# An antibody Fv against a cichlid interferon

A glutamate flanked by arginine and lysine side chains stands out on the helical surface considered here, with a hydrophobic patch beside it. The target is the interferon a3-like protein of Simochromis diagramma, and the binder is an antibody Fv with a heavy chain (HC) and a light chain (LC). All structures and binding effects described here are computed, not measured.

Target sequence: MPLQDEDKLAFIVQILEEVAALFEEHRSSAPWEENTVENFLNIVNKQAEELRSCIGSHSYTTQKVQRRTEMYFKRLSNEILKKNGYSAEAWETIRNITKDHLSQCGFLVNSLGNAH

Starting Fv: VH: EVQLQQSGAELVKPGASVKLSCKASGYDITKDDMHWVKQRPGRGLEWIGRILDLFSFIKYNEKFKSKATLTVDKPSSTAYMQLSSLTSEDSAVYYCAREVYGESENFEYWGQGTTLTVSS VL: QAVVTQESALTTSPGETVTLTCRSSTGAVTTDNYANWVQEKPDHLFTGLIGGTSNRTPGVPARFSGSLIGNKAALTITGAQTEDEAIYFCALLIGGNYVFGGGTKLTVL

Folding the sequences together gives this model.
């Protein structure tokens, strides 16, 4: 289904929340310093909260889109982290993939202008 | 119906490179792991690596890291493995195998194999 | 340099129950090793039977089951049939790599 502007924001919020959950789960195995991970999570969670405040209370992604996104991140965790033993190399792959997603989220927000 | 159709037998000289293909039908090649496996006569199977195009992810067995290069071409629905700097040790049958993500998580579908002969 | 070990050969009879095992040199086999069982029949015909330790591929006969027994992965054929005569490989995920065993030649007399 095509997304409306508020639906695009809701999708971005879901991506941010899924990225935060991905790094929170098994964070003790990550190769970075504890405060580095903590600062990253604080930034991502704050961005999600700020964007959510811009969304009407009835603007949600569809259940199909939401489930697809949940399955994607669960699979990312399993295929990259778990199957590679939560190695530093696996975490760097996760960092690169999520960096691309977060950059795409910034692009989508900018394309919607200053309405939010 | 899922099928994996591999390219035909190859006869090549030492030092050359060869690119083996595995054409997938019946599913989206980008969304499941494609594994490559080596079998020499009278020997077991050796896992070469896997490519999961969905995440732009490739994992190689360290033994093959400088030998094999895995790629996927979505428009043609074809996985490729290039083998470089060929020696007689590379003479084998090579298989592609799809690992189905989900409940089974197994090497459910196998190609028919491509025989590679490296001889002077 | 992990080594995965299987029986080199086993003989059974039609109707009998036979169990093939798969051991890792690195320790006990767990569900994190994603044990896979693959059947090879003549002319390089490979068929995946079991993945993720115990998950049977759709269409594989119910007489094939996968499990963990005594720190090993196991493939049990309950009521073996003559067409089950084949080579059976296991593969274990170890350190991000699948490692195949040497294969078990099953003879059904």
């Amino acid at each position: 289904m095509p997304l409306q502007d508020e639906d695009k924001l809701a999708f971005i919020v879901q991506i941010l929340e899924e990225v935060a959950a991905l790094f929170e789960e098994h964070r003790s195995s990550a190769p970075w310093e504890e405060n580095t991970v903590e600062n990253f999570l604080n930034i991502v969670n704050k961005q999600a909260e700020e964007l959510r405040s811009c969304i009407g209370s009835h603007s949600y992604t569809t259940q199909k889109v939401q489930r697809r996104t949940e399955m994607y991140f669960k699979r990312l965790s399993n295929e990259i982290l778990k199957k590679n033993g939560y190695s530093a190399e696996a975490w760097e792959t996760i960092r690169n993939i999520t960096k691309d997603h977060l950059s795409q989220c910034g692009f989508l927000v900018n394309s919607l202008g200053n309405a939010h | 119906e899922v099928q994996l159709q591999q390219s035909g037998a190859e006869l090549v000289k030492p030092g050359a490179s060869v690119k083996l293909s595995c054409k997938a039908s019946g599913y989206d090649i980008t969304k499941d792991d494609m594994h490559w496996v080596k079998q020499r006569p009278g020997r077991g199977l050796e896992w070469i690596g896997r490519i999961l195009d969905l995440f732009s992810f490739i994992k190689y067995n360290e033994k093959f890291k400088s030998k094999a290069t895995l790629t996927v071409d979505k428009p043609s629905s074809t996985a490729y493995m290039q083998l470089s700097s060929l020696t007689s040790e590379d003479s084998a049958v090579y298989y592609c195998a799809r690992e189905v993500y989900g409940e089974s998580e197994n090497f459910e579908y196998w190609g028919q194999g491509t025989t590679l002969t490296v001889s002077s | 340099q992990a080594v995965v070990t299987q029986e080199s050969a086993l003989t059974t009879s039609p109707g009998e129950t036979v169990t093939l095992t798969c051991r890792s040199s690195t320790g006990a086999v767990t569900t994190d090793n994603y044990a896979n069982w693959v059947q090879e029949k003549p002319d390089h015909l490979f068929t995946g039977l079991i993945g993720g330790t115990s998950n049977r591929t759709p269409g594989v006969p119910a007489r094939f089951s996968g499990s963990l027994i005594g720190n090993k992965a196991a493939l049990t054929i309950t009521g073996a049939q003559t067409e089950d005569e084949a080579i059976y490989f296991c593969a274990l995920l170890i350190g991000g790599n699948y490692v195949f065993g040497g294969g078990t030649k099953l003879t059904v007399l």

Residues are numbered sequentially along each chain, not by an antibody convention. Each variant makes one substitution in the incumbent, the best design so far, and is compared with it.

## HC CDR3 against the helix

HC Y101H replaces a tyrosine that rests against target Arg75 and Glu79. Computationally, this variant binds comparably to the incumbent, which stays. Histidine keeps both contacts and hydrogen-bonds to Glu79, but Arg75 loses its salt bridge with HC Asp32 and its contact with HC Leu54. Gains and losses may cancel.

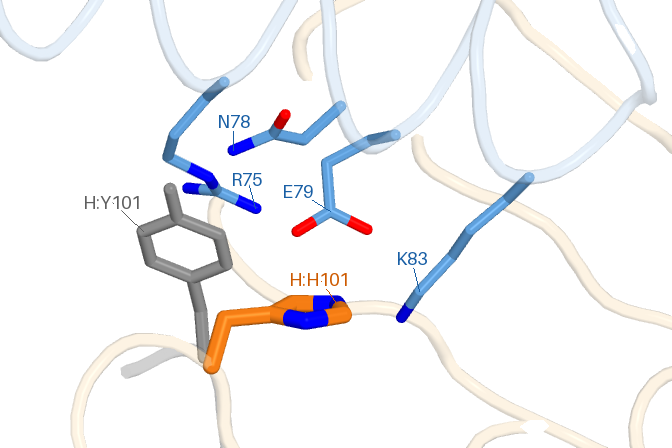
HC Y101H near target Arg75, Asn78, Glu79 and Lys83, with the old side chain gray, the new one orange and target residues blue. Only one of the repeated predictions is pictured each time, with dashes for its possible hydrogen bonds; the text follows the consensus of the predictions, so the two can differ.

HC Y101W puts a larger ring system in place of the same tyrosine. Of the two designs, the incumbent is the better predicted binder. Tryptophan reaches target Met71 as well as Arg75 and Glu79, and LC Tyr34 gains a hydrogen bond to target Asn78. These additions do not explain the decline, though the indole may be too bulky to sit comfortably.

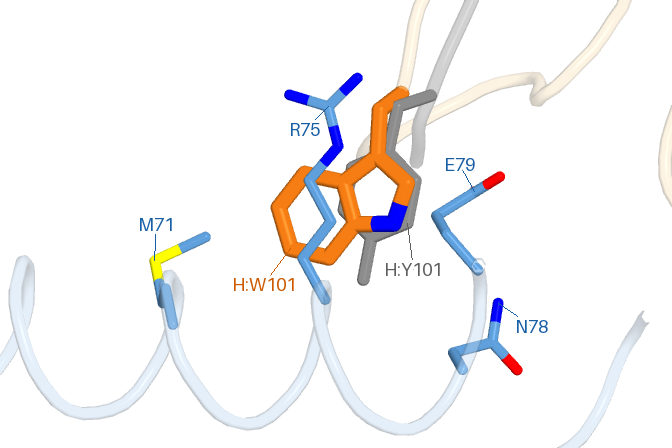
HC Y101W with target Met71, Arg75, Asn78 and Glu79.

HC Y101Q exchanges that tyrosine for a flexible amide. In the model, it performs on a par with the incumbent and is not adopted. Glutamine lies against target Arg75 alone, while HC Asp32 and Leu54 again let go of that arginine. A ring here therefore seems unnecessary for maintaining the starting level of binding.

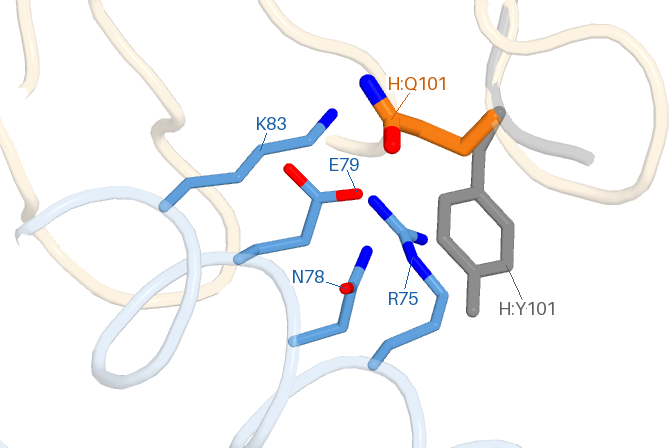
HC Y101Q with target Arg75, Asn78, Glu79 and Lys83.

## LC CDR1 and the lysines

LC Y34Q replaces a tyrosine lying against target Lys83. Predicted affinity is essentially flat, so the incumbent remains. Glutamine only grazes the lysine, which now forms a salt bridge with HC Asp33 but also approaches the like-charged HC Arg50. HC Tyr101 gains a hydrogen bond to target Asn78. The new polar contacts may compensate for the lost packing.

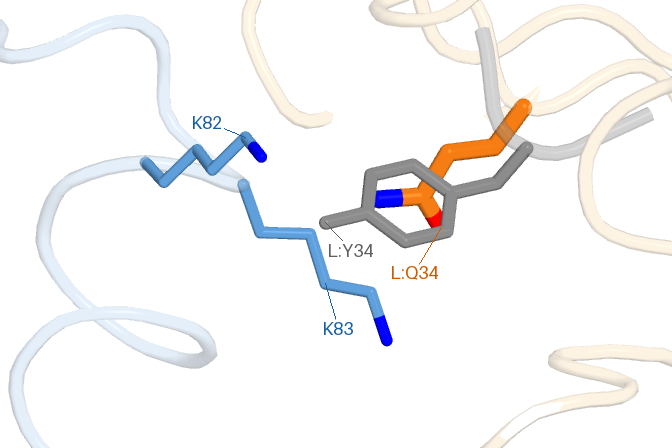
LC Y34Q with target Lys82 and Lys83.

LC D32W changes an aspartate in marginal contact with target Lys82. The substitution is predicted to be severely detrimental and is discarded. The variant cannot be placed reliably on the target, so any explanation is tentative: it removes a negative charge near a lysine and adds bulk where there may be no room.

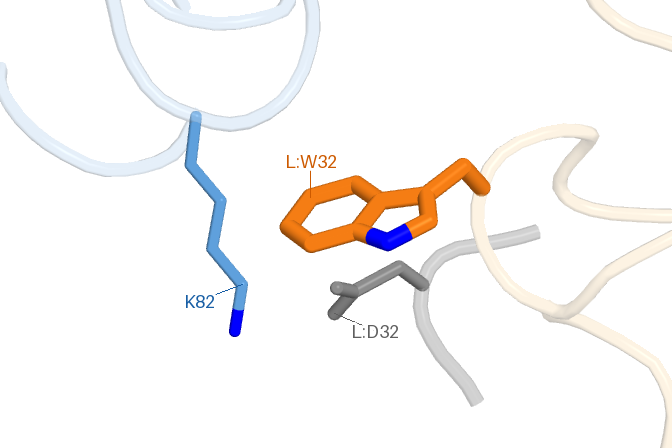
LC D32W with target Lys82.

## HC CDR2 and CDR1 around the glutamate

HC F55D replaces a phenylalanine nestled among target Tyr72, Arg75, Leu76 and Ile80. This variant should bind far less avidly than the incumbent, according to the calculation, and it yields no dependable binding geometry. A short carboxylate probably cannot cover this largely nonpolar patch, and burying it would mean stripping away its water.

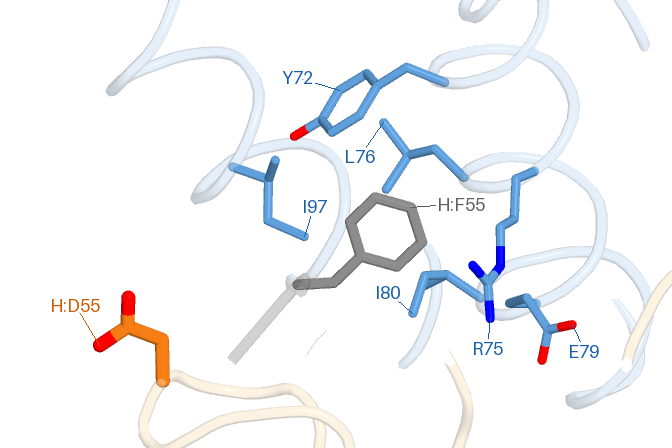
HC F55D, laid onto the earlier design's pose, with target Tyr72, Arg75, Leu76, Glu79, Ile80 and Ile97.

HC D33S alters a CDR1 aspartate that sits close to the like-charged target Glu79. Computationally, the variant compares favorably with the incumbent and takes its place. Serine makes only glancing contact with the glutamate, so the gain probably comes from relieving repulsion. Later variants all carry Ser33.

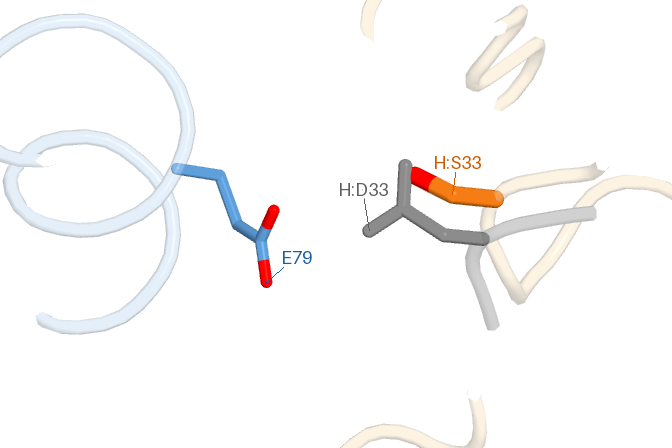
HC D33S with target Glu79.

## LC CDR3 at the end of the helix

LC N97D places a charge on a position with no persistent target contact. Neither variant nor incumbent is the clearly better predicted binder, so asparagine stays. The aspartate also makes no lasting contact. Elsewhere, HC Arg50 loses its salt bridge and backbone hydrogen bond to target Glu79, and LC Asp32 loses a salt bridge with target Lys82. Why these losses cost so little is unclear.

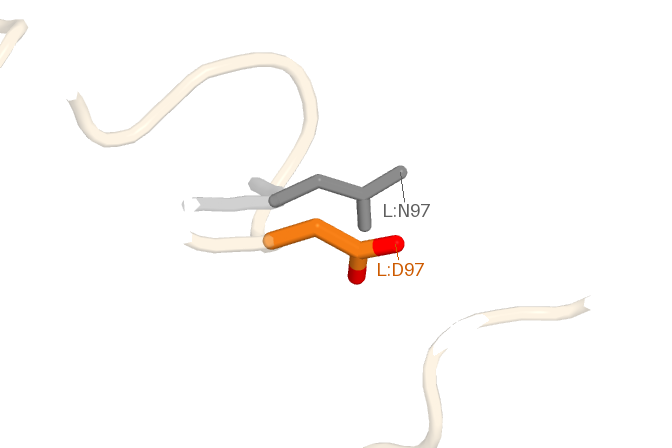
LC N97D, with no target residue close enough to be drawn.

LC G96W replaces a glycine that brushes target Lys83 and Asn84. The tryptophan form performs far worse than the incumbent in the model and is dropped. The indole meets target Asn84 and Gly85, HC Leu54 gains target Tyr72, and HC Phe55 loses contact with target Glu79. These shifts hardly account for so large a penalty; the loop may need glycine's small size or backbone freedom.

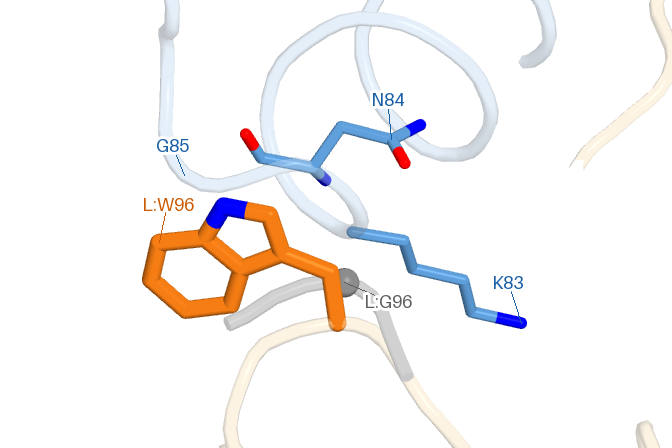
LC G96W with target Lys83, Asn84 and Gly85.

LC L93I moves the branch point of a leucine that abuts target Lys83. Predicted affinity holds about level, and leucine is retained. Isoleucine makes the same contact, suggesting that either aliphatic shape suits the lysine's hydrocarbon stem.

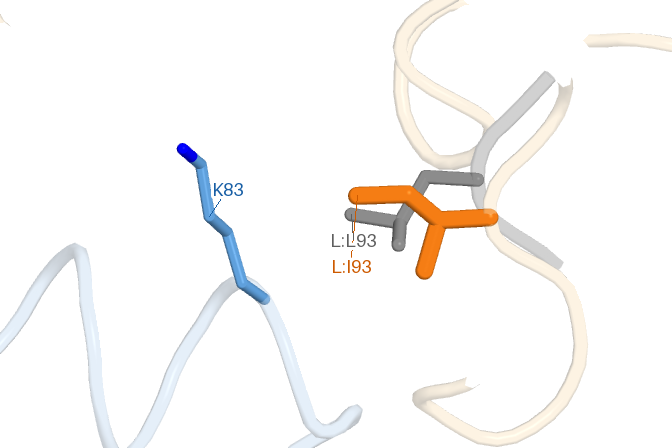
LC L93I with target Lys83.

## HC CDR3 and CDR2 along the helical face

HC Y101I substitutes an aliphatic side chain for the tyrosine on target Arg75 and Glu79. The change is predicted to be neutral and is not kept. Isoleucine holds both contacts, and HC Leu54 shifts from Arg75 to target Tyr72. Arg75 also loses its backbone hydrogen bond from HC Lys31 and its salt bridge with HC Asp32. Nonpolar packing may make up the difference.

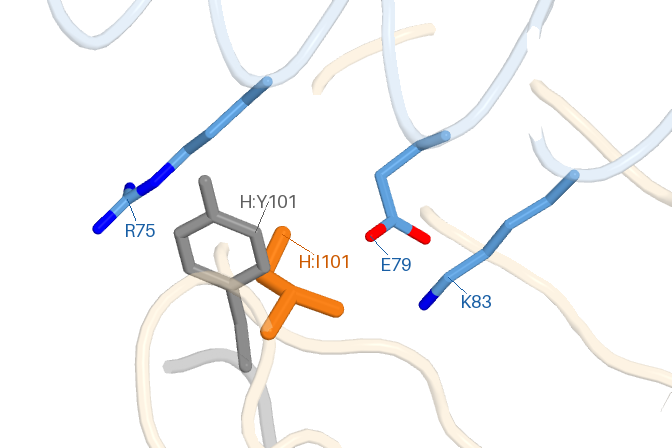
HC Y101I with target Arg75, Glu79 and Lys83.

HC L52F enlarges a leucine that leans on target Glu79. The variant is expected to bind less avidly than the incumbent, so leucine stays. Phenylalanine touches both Glu79 and target Arg75, but HC Leu54 loses Arg75 and HC Phe55 loses Glu79. The ring may crowd its neighbors in the loop.

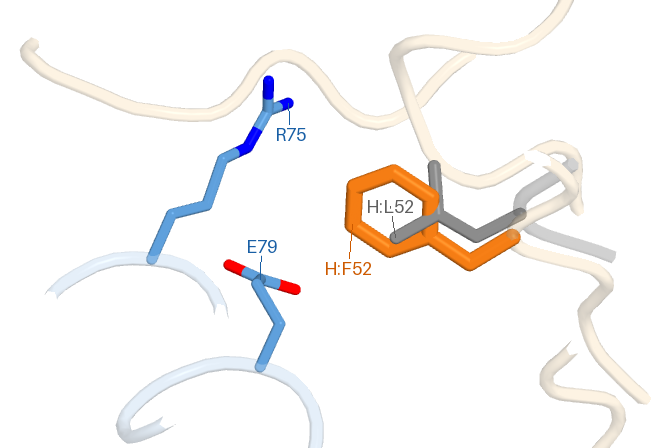
HC L52F with target Arg75 and Glu79.

HC F57R replaces a phenylalanine that covers target Ile80 and Thr93. Computationally, it compares unfavorably with the incumbent and is set aside. The Fv adopts a different pose, in which arginine forms a salt bridge with target Glu18 and contacts target Ala21. The original nonpolar surface probably suits a charged group poorly.

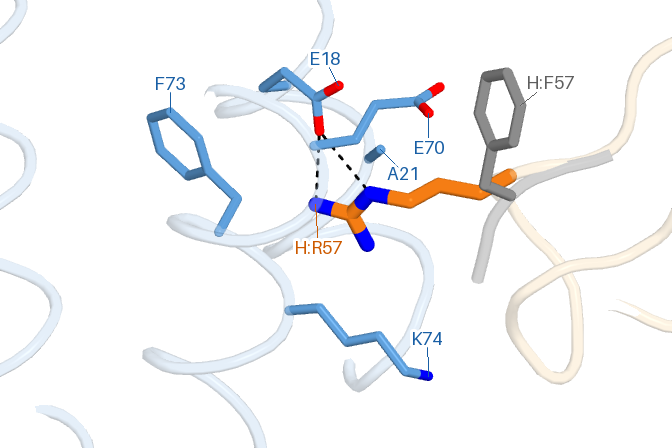
HC F57R, with the earlier binder laid onto the variant's pose, near target Glu18, Ala21, Glu70, Phe73 and Lys74.

HC F57T puts a small polar residue over the same Ile80 and Thr93. Of the two designs, the prediction prefers the incumbent. Threonine scarcely reaches either residue, and the links from HC Arg50 to target Glu79 and from LC Asp32 to target Lys82 disappear. Those also vanish in the neutral LC N97D variant, making lost hydrophobic coverage the likelier cause.

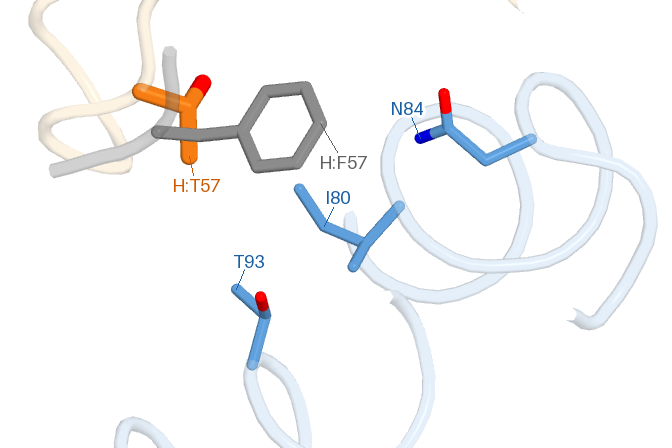
HC F57T with target Ile80, Asn84 and Thr93.

HC Y101F removes the hydroxyl from the tyrosine on target Arg75 and Glu79. In the model, this form performs better than the incumbent and replaces it. The ring now spreads across target Met71, Lys74, Arg75, Asn78 and Glu79. HC Leu54 trades Arg75 for target Tyr72, while the HC Asp32 salt bridge to Arg75 and the HC Phe55 contact with Glu79 lapse. Without its hydroxyl, the ring may settle more fully against the helix, a fit that the smaller replacements and the bulkier tryptophan apparently miss.

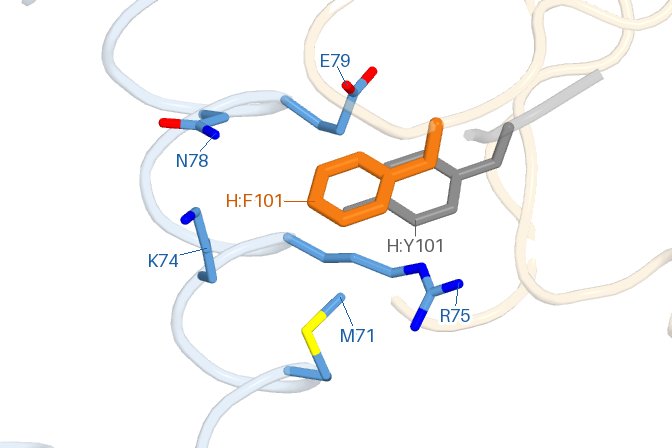
HC Y101F with target Met71, Lys74, Arg75, Asn78 and Glu79.

## The whole interface

The best design carries HC D33S and HC Y101F. It is predicted to bind far better than the starting Fv, and its modelled interface is moderately confident.

Final Fv: VH: EVQLQQSGAELVKPGASVKLSCKASGYDITKDSMHWVKQRPGRGLEWIGRILDLFSFIKYNEKFKSKATLTVDKPSSTAYMQLSSLTSEDSAVYYCAREVFGESENFEYWGQGTTLTVSS VL: QAVVTQESALTTSPGETVTLTCRSSTGAVTTDNYANWVQEKPDHLFTGLIGGTSNRTPGVPARFSGSLIGNKAALTITGAQTEDEAIYFCALLIGGNYVFGGGTKLTVL

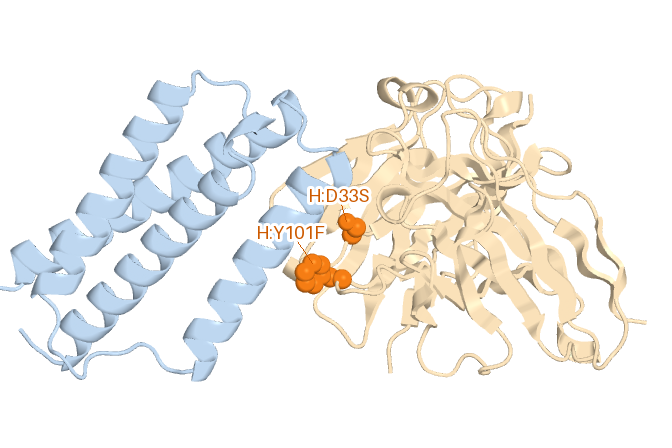
The final complex, with the target pale blue, the binder pale orange and the side chains that differ from the start as orange spheres.

## What this target wants

The predictions favor large nonpolar rings along the helix: HC Phe55 on the patch around target Tyr72, Leu76 and Ile80, HC Phe57 on Ile80, and HC Phe101 across the stretch from Met71 to Glu79. Position 101 tolerates varied side chains, but only phenylalanine improves on tyrosine among those tried.

Near target Glu79, they favor a small neutral residue at HC 33 and leucine at HC 52. In the final model, HC Arg50 pairs with Glu79, while HC Glu99 and Glu105 pair with target Lys83 despite also lying near Glu79. These charged positions are never substituted, so their individual worth is unknown. Beside Lys83, LC 93 accepts leucine or isoleucine, and LC 34 accepts tyrosine or glutamine.

The predictions disfavor an acid at HC 33 or 55, arginine or threonine at HC 57, phenylalanine at HC 52, and tryptophan at HC 101, LC 32 or LC 96. Added bulk can reach more of this target and still lower predicted binding.